# Side-chain swaps in a minibinder against NusB

Target, the bacterial transcription antitermination protein NusB: MSRRKERELVFKVLFAHEFNPIPLSEQLEFLAEDVENKKRITPYVRKLASLCIEKKDEFDGRIKPKLINWDFERVAVVDRILLRMALAEFLYFEDIPPEVTIDEMIELGKKYGAPKSGRFINGILDSIFKDLKAEKKIKKSGRGLITKIK

Starting design, a 72-residue minibinder: MDEEVERVIEQALELLAEALSDPGGRRLANFAIAALKLAKYVLENDGEDEGHGAALALAEEFVRKIRRRRKR

The binder's second and third helices met a largely helical surface of NusB. The target offered hydrophobic side chains at F15, F19, I22, F30, L31 and Y112, along with the polar N20 and the charged K12, E26 and E33. All structures and effects described here were predicted rather than measured, and real binding may differ.

Each trial applied one or more swaps to the baseline, the best binder design up to that point.

## Trial 1: G51S

G51S was favored by the calculation and entered the baseline. The glycine, at the start of helix 3, had only grazed the target. Serine rested against target F15 and hydrogen-bonded to the backbone of target V77 and V78. Its short, polar side chain probably anchored this end of the helix while taking up little room.

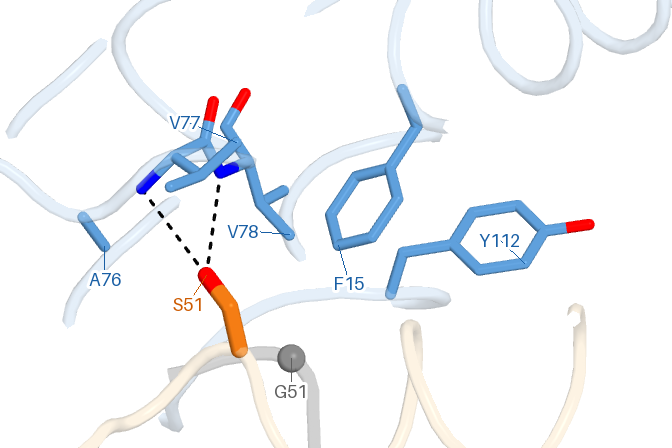
G51S near target F15, V77 and V78, with the old side chain in gray, the new one in orange and target residues in blue. In every panel, a dashed line is a polar contact in that particular model; some don't hold up in repeat predictions, and the text doesn't count them.

## Trial 2: E50M

E50M, in the loop before helix 3, was predicted to diminish binding and was dropped. The glutamate had touched target A114 and formed a salt bridge with target K116, while lying near the like charge of target D79. Methionine kept only the A114 contact, giving up the attraction along with the repulsion.

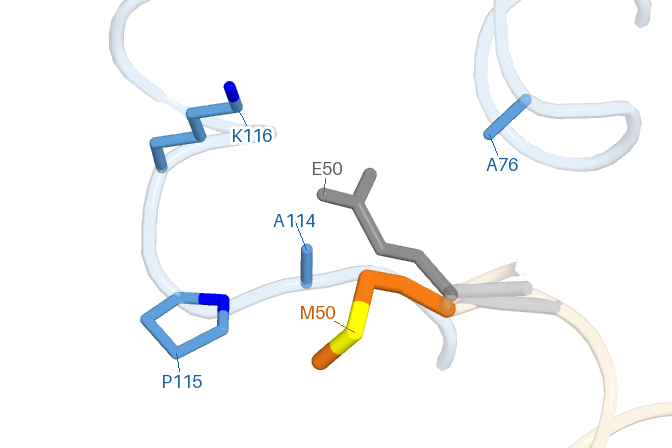
E50M beside target A114 and K116.

## Trial 3: E50G

The calculation favored E50G, which joined the baseline. Glycine only brushed target Y112, G113 and A114. Like methionine, it removed both charge interactions, so those alone could not explain the opposite outcomes. Glycine's backbone freedom or small size may have helped the loop settle.

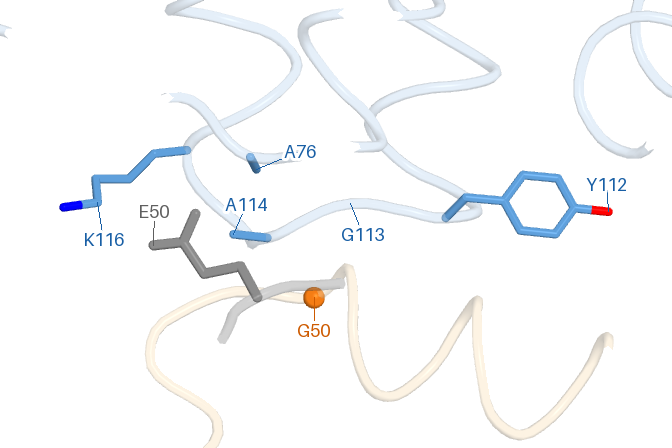
E50G near target Y112, G113, A114 and K116.

## Trial 4: R69H

R69H left predicted binding about the same and was not kept. Near the end of helix 3, histidine preserved the arginine's contact with target F30 and replaced its salt bridge to target E33 with a hydrogen bond. A full positive charge appeared unnecessary here.

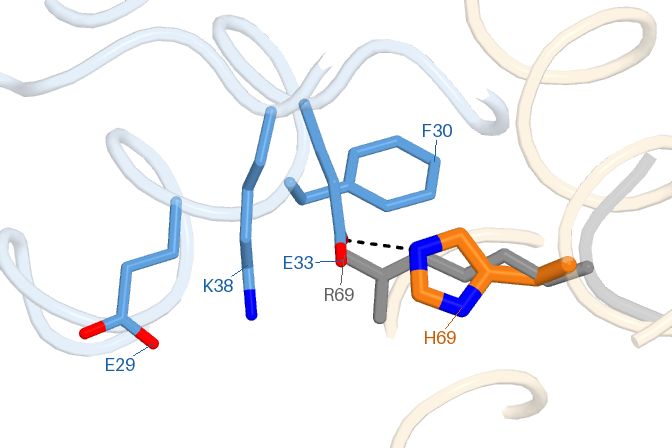
R69H beside target F30 and E33.

## Trial 5: A54Y

The A54Y variant was expected to be a stronger binder and became the baseline. Alanine, on helix 3, had touched target F15 and Y112; tyrosine kept both and also reached target F11. The larger ring plausibly filled space among these aromatic side chains, outweighing a lost contact between binder N30 and target I22.

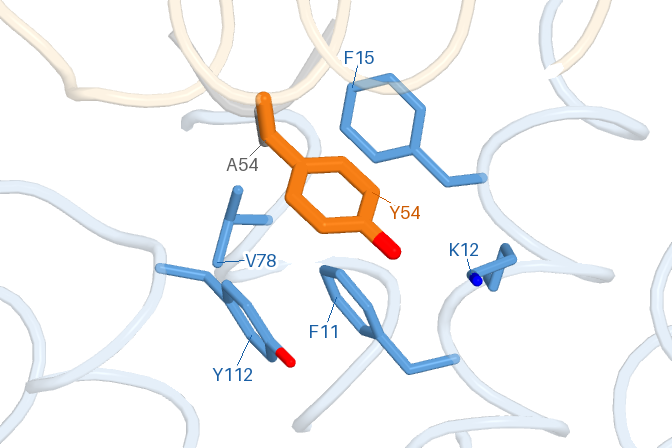
A54Y among target F11, F15 and Y112.

## Trial 6: K37N

K37N was computed to be roughly neutral and was set aside. The helix 2 lysine had lain against target F19 and N20, hydrogen-bonding to the latter. Asparagine exchanged that packing for a hydrogen bond to the F19 backbone and still bonded to N20, although binder N30 lost its backbone hydrogen bond with that residue.

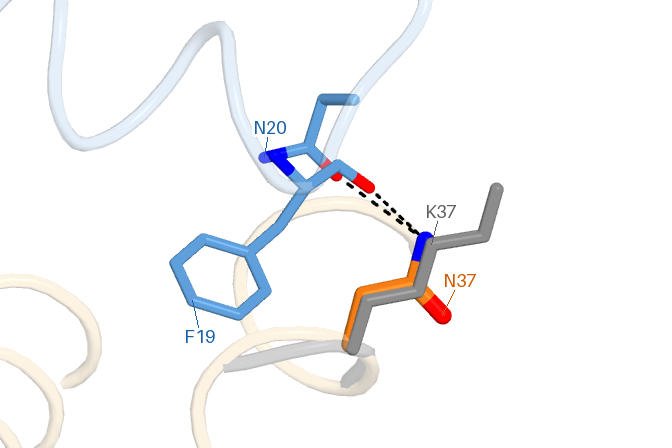
K37N beside target F19 and N20.

## Trial 7: A55I

A55I was strongly disfavored by the calculation and was discarded. Both side chains touched target F15 from helix 3, but with isoleucine present, binder S51 lost its contact with F15 and its hydrogen bond to target V77. Binder D49 also left target A76. The branched side chain probably crowded a tight spot and displaced its neighbors, and a new salt bridge from binder R72 to target E33 did not compensate.

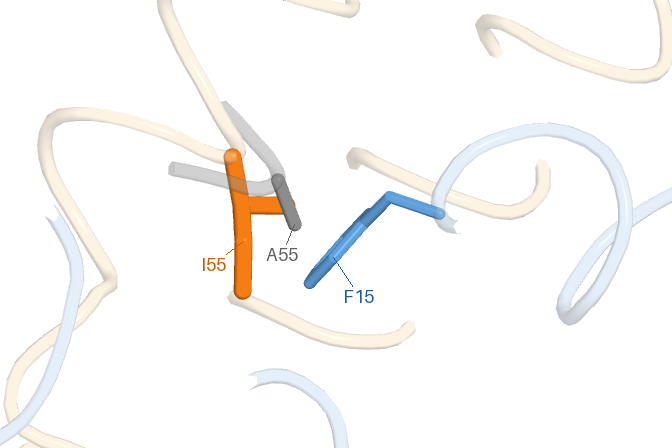
A55I against target F15.

## Trial 8: G50L, S51E and R69K

Together, G50L, S51E and R69K made little difference to predicted binding, and the baseline stood. Leucine leaned on target Y112, which glycine had only skimmed. Glutamate kept the serine's contact with target F15 and its bond to the target V78 backbone. It traded the bond to target V77 for packing on V77 and V78, and added a backbone hydrogen bond with Y112.

Lysine preserved the arginine's contacts with target F30 and E33 but not its bond to the target E29 backbone. Gains and losses among the three swaps may have canceled.

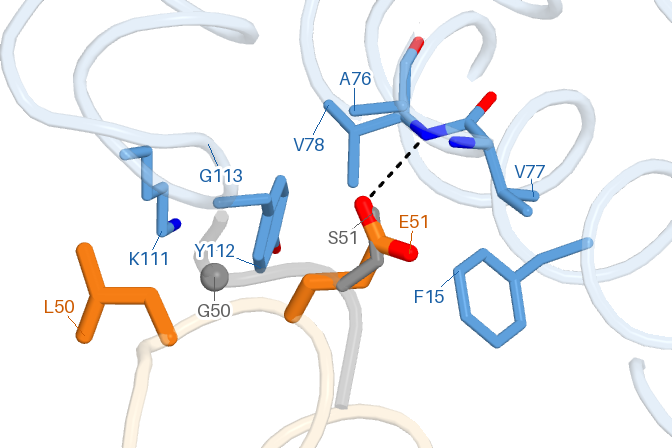
S51E and G50L near target F15, V77, V78 and Y112.

## Trial 9: R27I, L38F and L58R

The combination of R27I, L38F and L58R was computed to be highly unfavorable and was rejected. No reliable bound arrangement emerged, so the new contacts could not be read. Binder R27 had been marginal, whereas L38 had packed against target F15 and F19, and L58 against target K12, F15 and A16. A positive charge in the greasy spot beside K12 was a plausible cause, but no swap was tested alone.

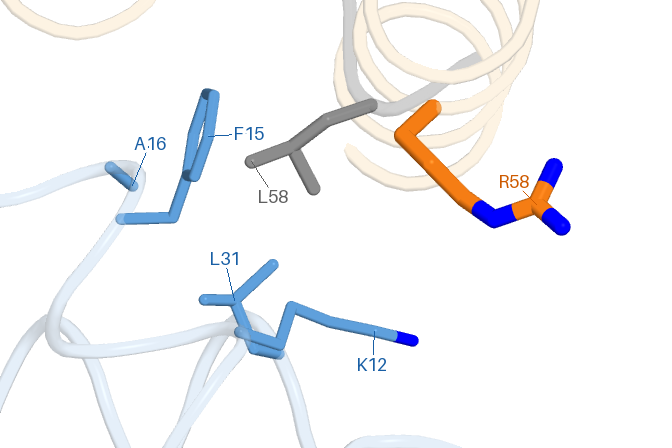
L58R, laid onto the earlier design's pose, near target K12, F15 and A16.

## Trial 10: L38G

L38G was predicted to diminish binding sharply and was not retained. The model again could not place the binder with confidence. Glycine removed the side chain that had spanned target F15 and F19, and it also tends to destabilize helices. Either effect could have undone the docking of helix 2.

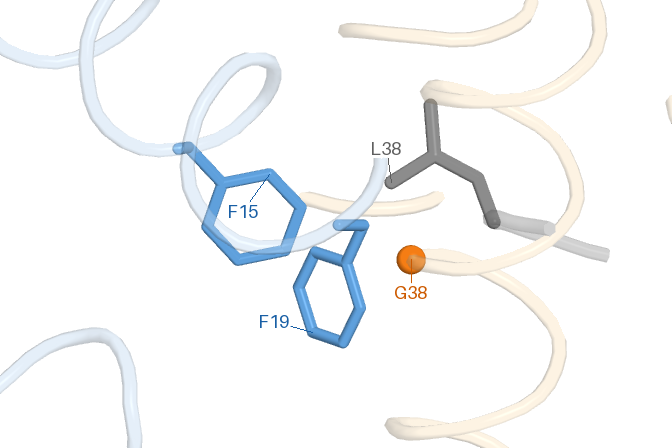
L38G beside target F15 and F19.

## Trial 11: R68K

The calculation was indifferent to R68K, so arginine stayed. Both residues formed a salt bridge from helix 3 to target E33, suggesting that either positive side chain served.

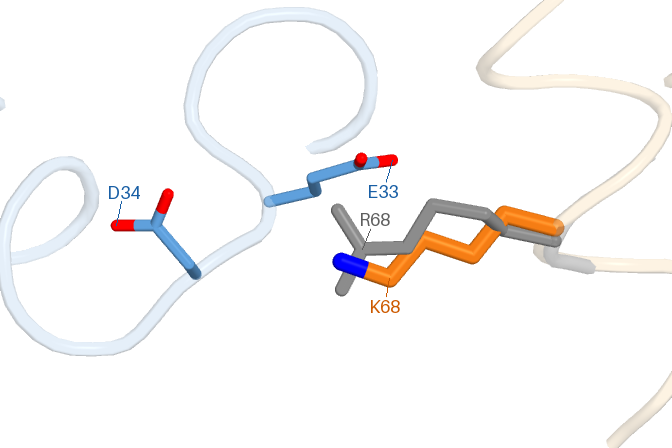
R68K near target E33 and D34.

## Trial 12: A34T, K40L and I66V

A34T, K40L and I66V were jointly predicted to boost binding, and all three entered the baseline. On helix 2, threonine kept the alanine's contact with target N20 and added a hydrogen bond to it. Binder N30 also gained a bond to N20 and a contact with target I22, while binder K37 let go of N20.

Position 40 made no lasting target contact as either residue, and valine sat on target F30 as isoleucine had. The rearranged bonding around N20 offered one explanation, but the gain could not be assigned to a single swap.

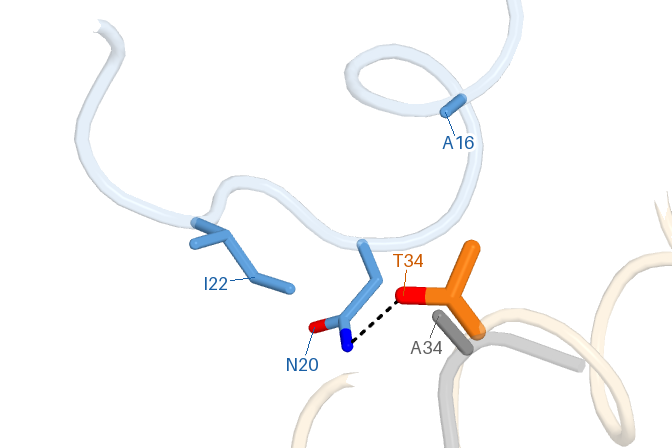
A34T near target A16, N20 and I22.

## Trial 13: E6Q

E6Q had essentially no computed effect and was not adopted. This helix 1 position lay away from the interface, and neither side chain engaged the target.

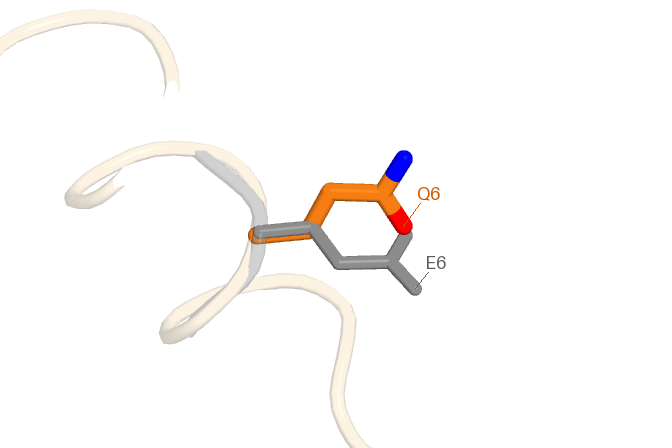
E6Q, with no target residue close enough to be drawn.

## Trial 14: Y41L, D49W and Y54L

The variant carrying Y41L, D49W and Y54L was expected to be a much weaker binder and was dropped. Leucine at 41 still met target F19 but no longer reached target V77, and tryptophan lost the loop aspartate's contact with target A76. Binder S51 also lost its bond to V77.

Leucine at 54 touched the same target residues as tyrosine: F11, F15 and Y112. The losses suggested a loosened grip around target A76 and V77, though the responsible swap was not isolated.

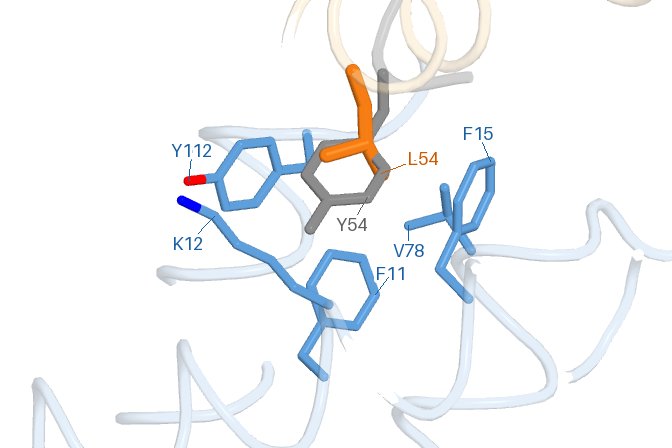
Y54L among target F11, F15 and Y112.

## Trial 15: Y41F

Y41F was neither favored nor disfavored by the calculation, and tyrosine remained. Phenylalanine reached both target F19 and V77 from helix 2, as tyrosine had. The hydroxyl therefore seemed dispensable when the ring was kept.

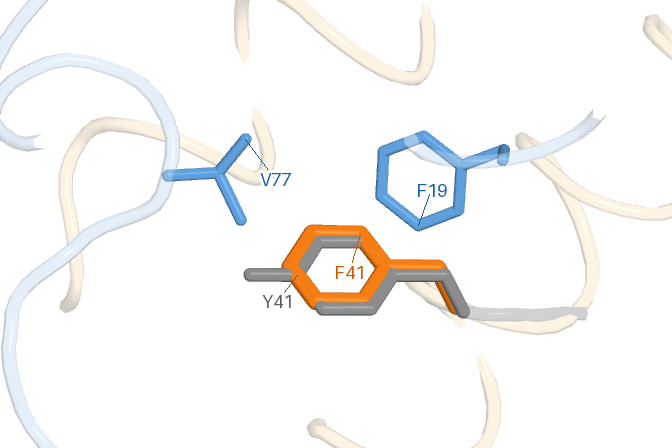
Y41F beside target F19 and V77.

## Trial 16: E48D

Predicted binding hardly changed with E48D, which was not kept. The swap shortened a loop side chain while preserving its charge, and neither residue made steady contact with the target.

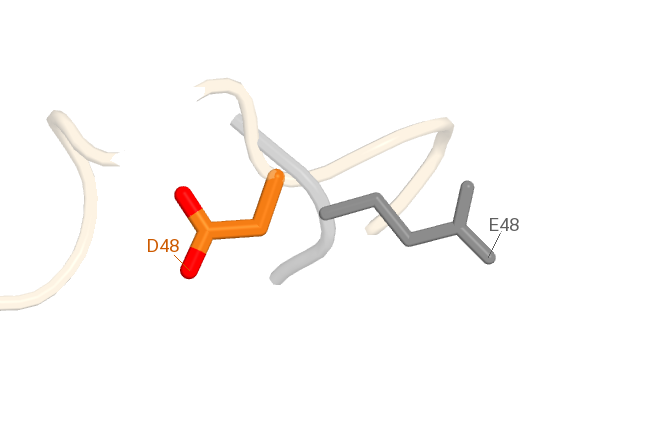
E48D, with no target residue near enough to be shown.

## Trial 17: K37N

Repeated on the baseline containing T34, K37N was again computed to be about neutral and was left out. Asparagine kept the lysine's contact with target F19 and added a hydrogen bond to its backbone, while binder T34 lost its packing against target N20. The extra bond brought no evident net gain.

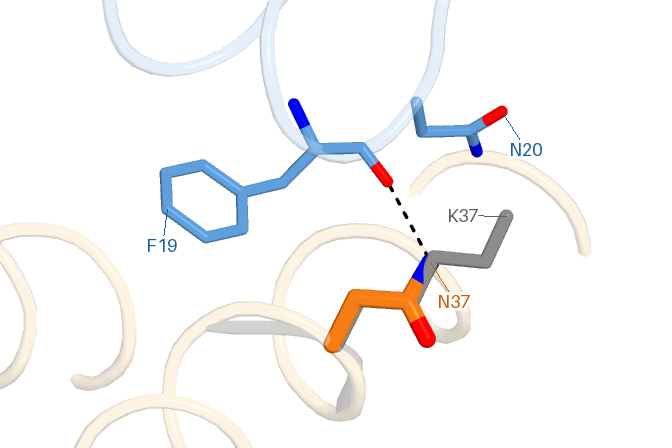
K37N next to target F19 and N20.

## Trial 18: I33K

The I33K variant was expected to bind about as well as the baseline and did not replace it. Both side chains only skirted target N20 from helix 2, which probably explained why exchanging a hydrophobic residue for a charged one mattered so little.

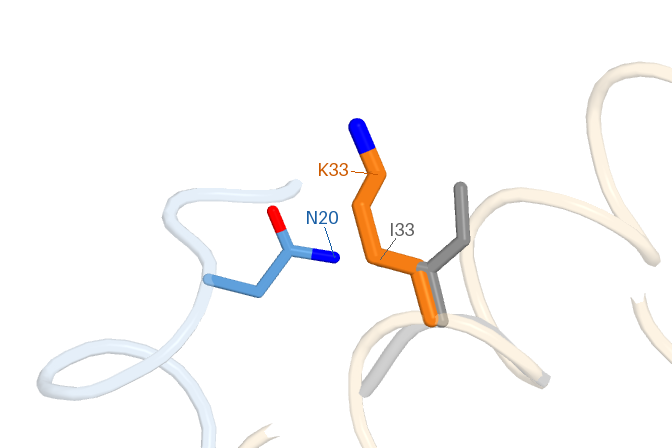
I33K near target N20.

## Trial 19: E6Q, N30P and G53P

E6Q, N30P and G53P together left predicted binding roughly unchanged and were not carried forward. Proline at 30 kept the backbone hydrogen bond with target N20 and the contact with target I22, losing the asparagine's additional bond to N20. Positions 6 and 53 stayed clear of the target. Both prolines lay early in their helices, where this residue is often more easily accommodated.

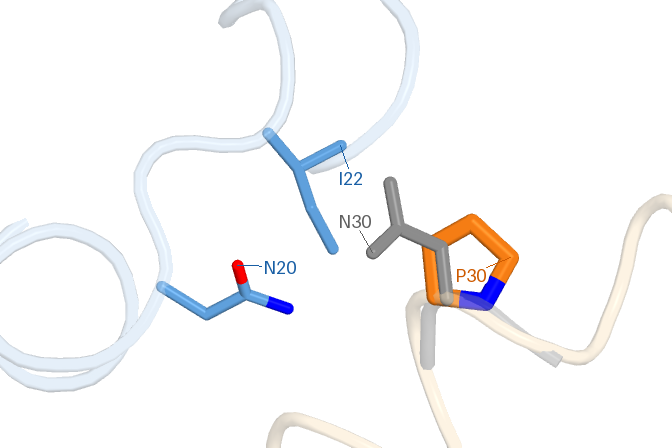
N30P beside target N20 and I22.

## The final design

The best design came from trial 12 and carried A34T, K40L, E50G, G51S, A54Y and I66V. It was expected to be a far stronger binder than the starting design, and its interface was predicted with confidence.

Final sequence: MDEEVERVIEQALELLAEALSDPGGRRLANFAITALKLALYVLENDGEDGSHGYALALAEEFVRKVRRRRKR

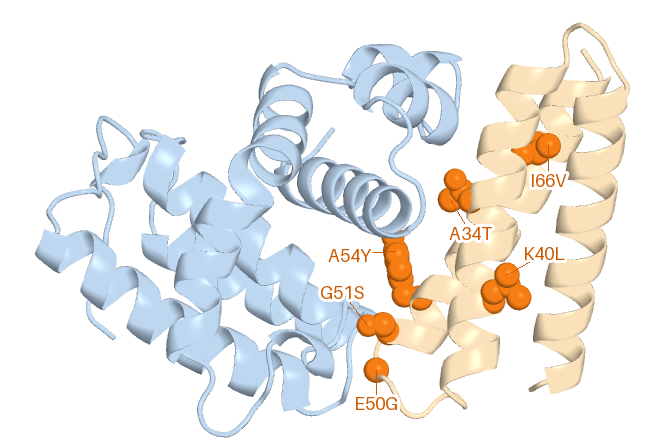
The final complex, with the target in pale blue, the binder in pale orange and side chains that differ from the start as orange spheres.

## What the predictions favored at this site

The predictions favored a close hydrophobic fit around target F15 and F19. Binder L38 spanned both, L58 covered target F15 and A16, and an aromatic ring at binder 41 linked target F19 to V77. Tyrosine was preferred over alanine at binder 54, among target F11, F15 and Y112, while neighboring 55 did far better as alanine than as isoleucine. Binder F31, F62 and V66 formed another hydrophobic patch around target F30, though of these only position 66 was varied.

At the edges, the calculation favored glycine at binder 50 and a serine at 51 that bonded to the backbone of target V77 and V78. Binder N30 and T34 supplied hydrogen bonds to target N20, although the benefit of T34 was seen only alongside other swaps. Binder E61, never varied, paired with target K12. Binder positions 6, 33, 37, 48, 68 and 69 tolerated the alternatives tried.

The predictions argued against glycine at binder 38, branched bulk at 55 and methionine at 50. They also disfavored R27I, L38F and L58R as a set, and likewise Y41L, D49W and Y54L.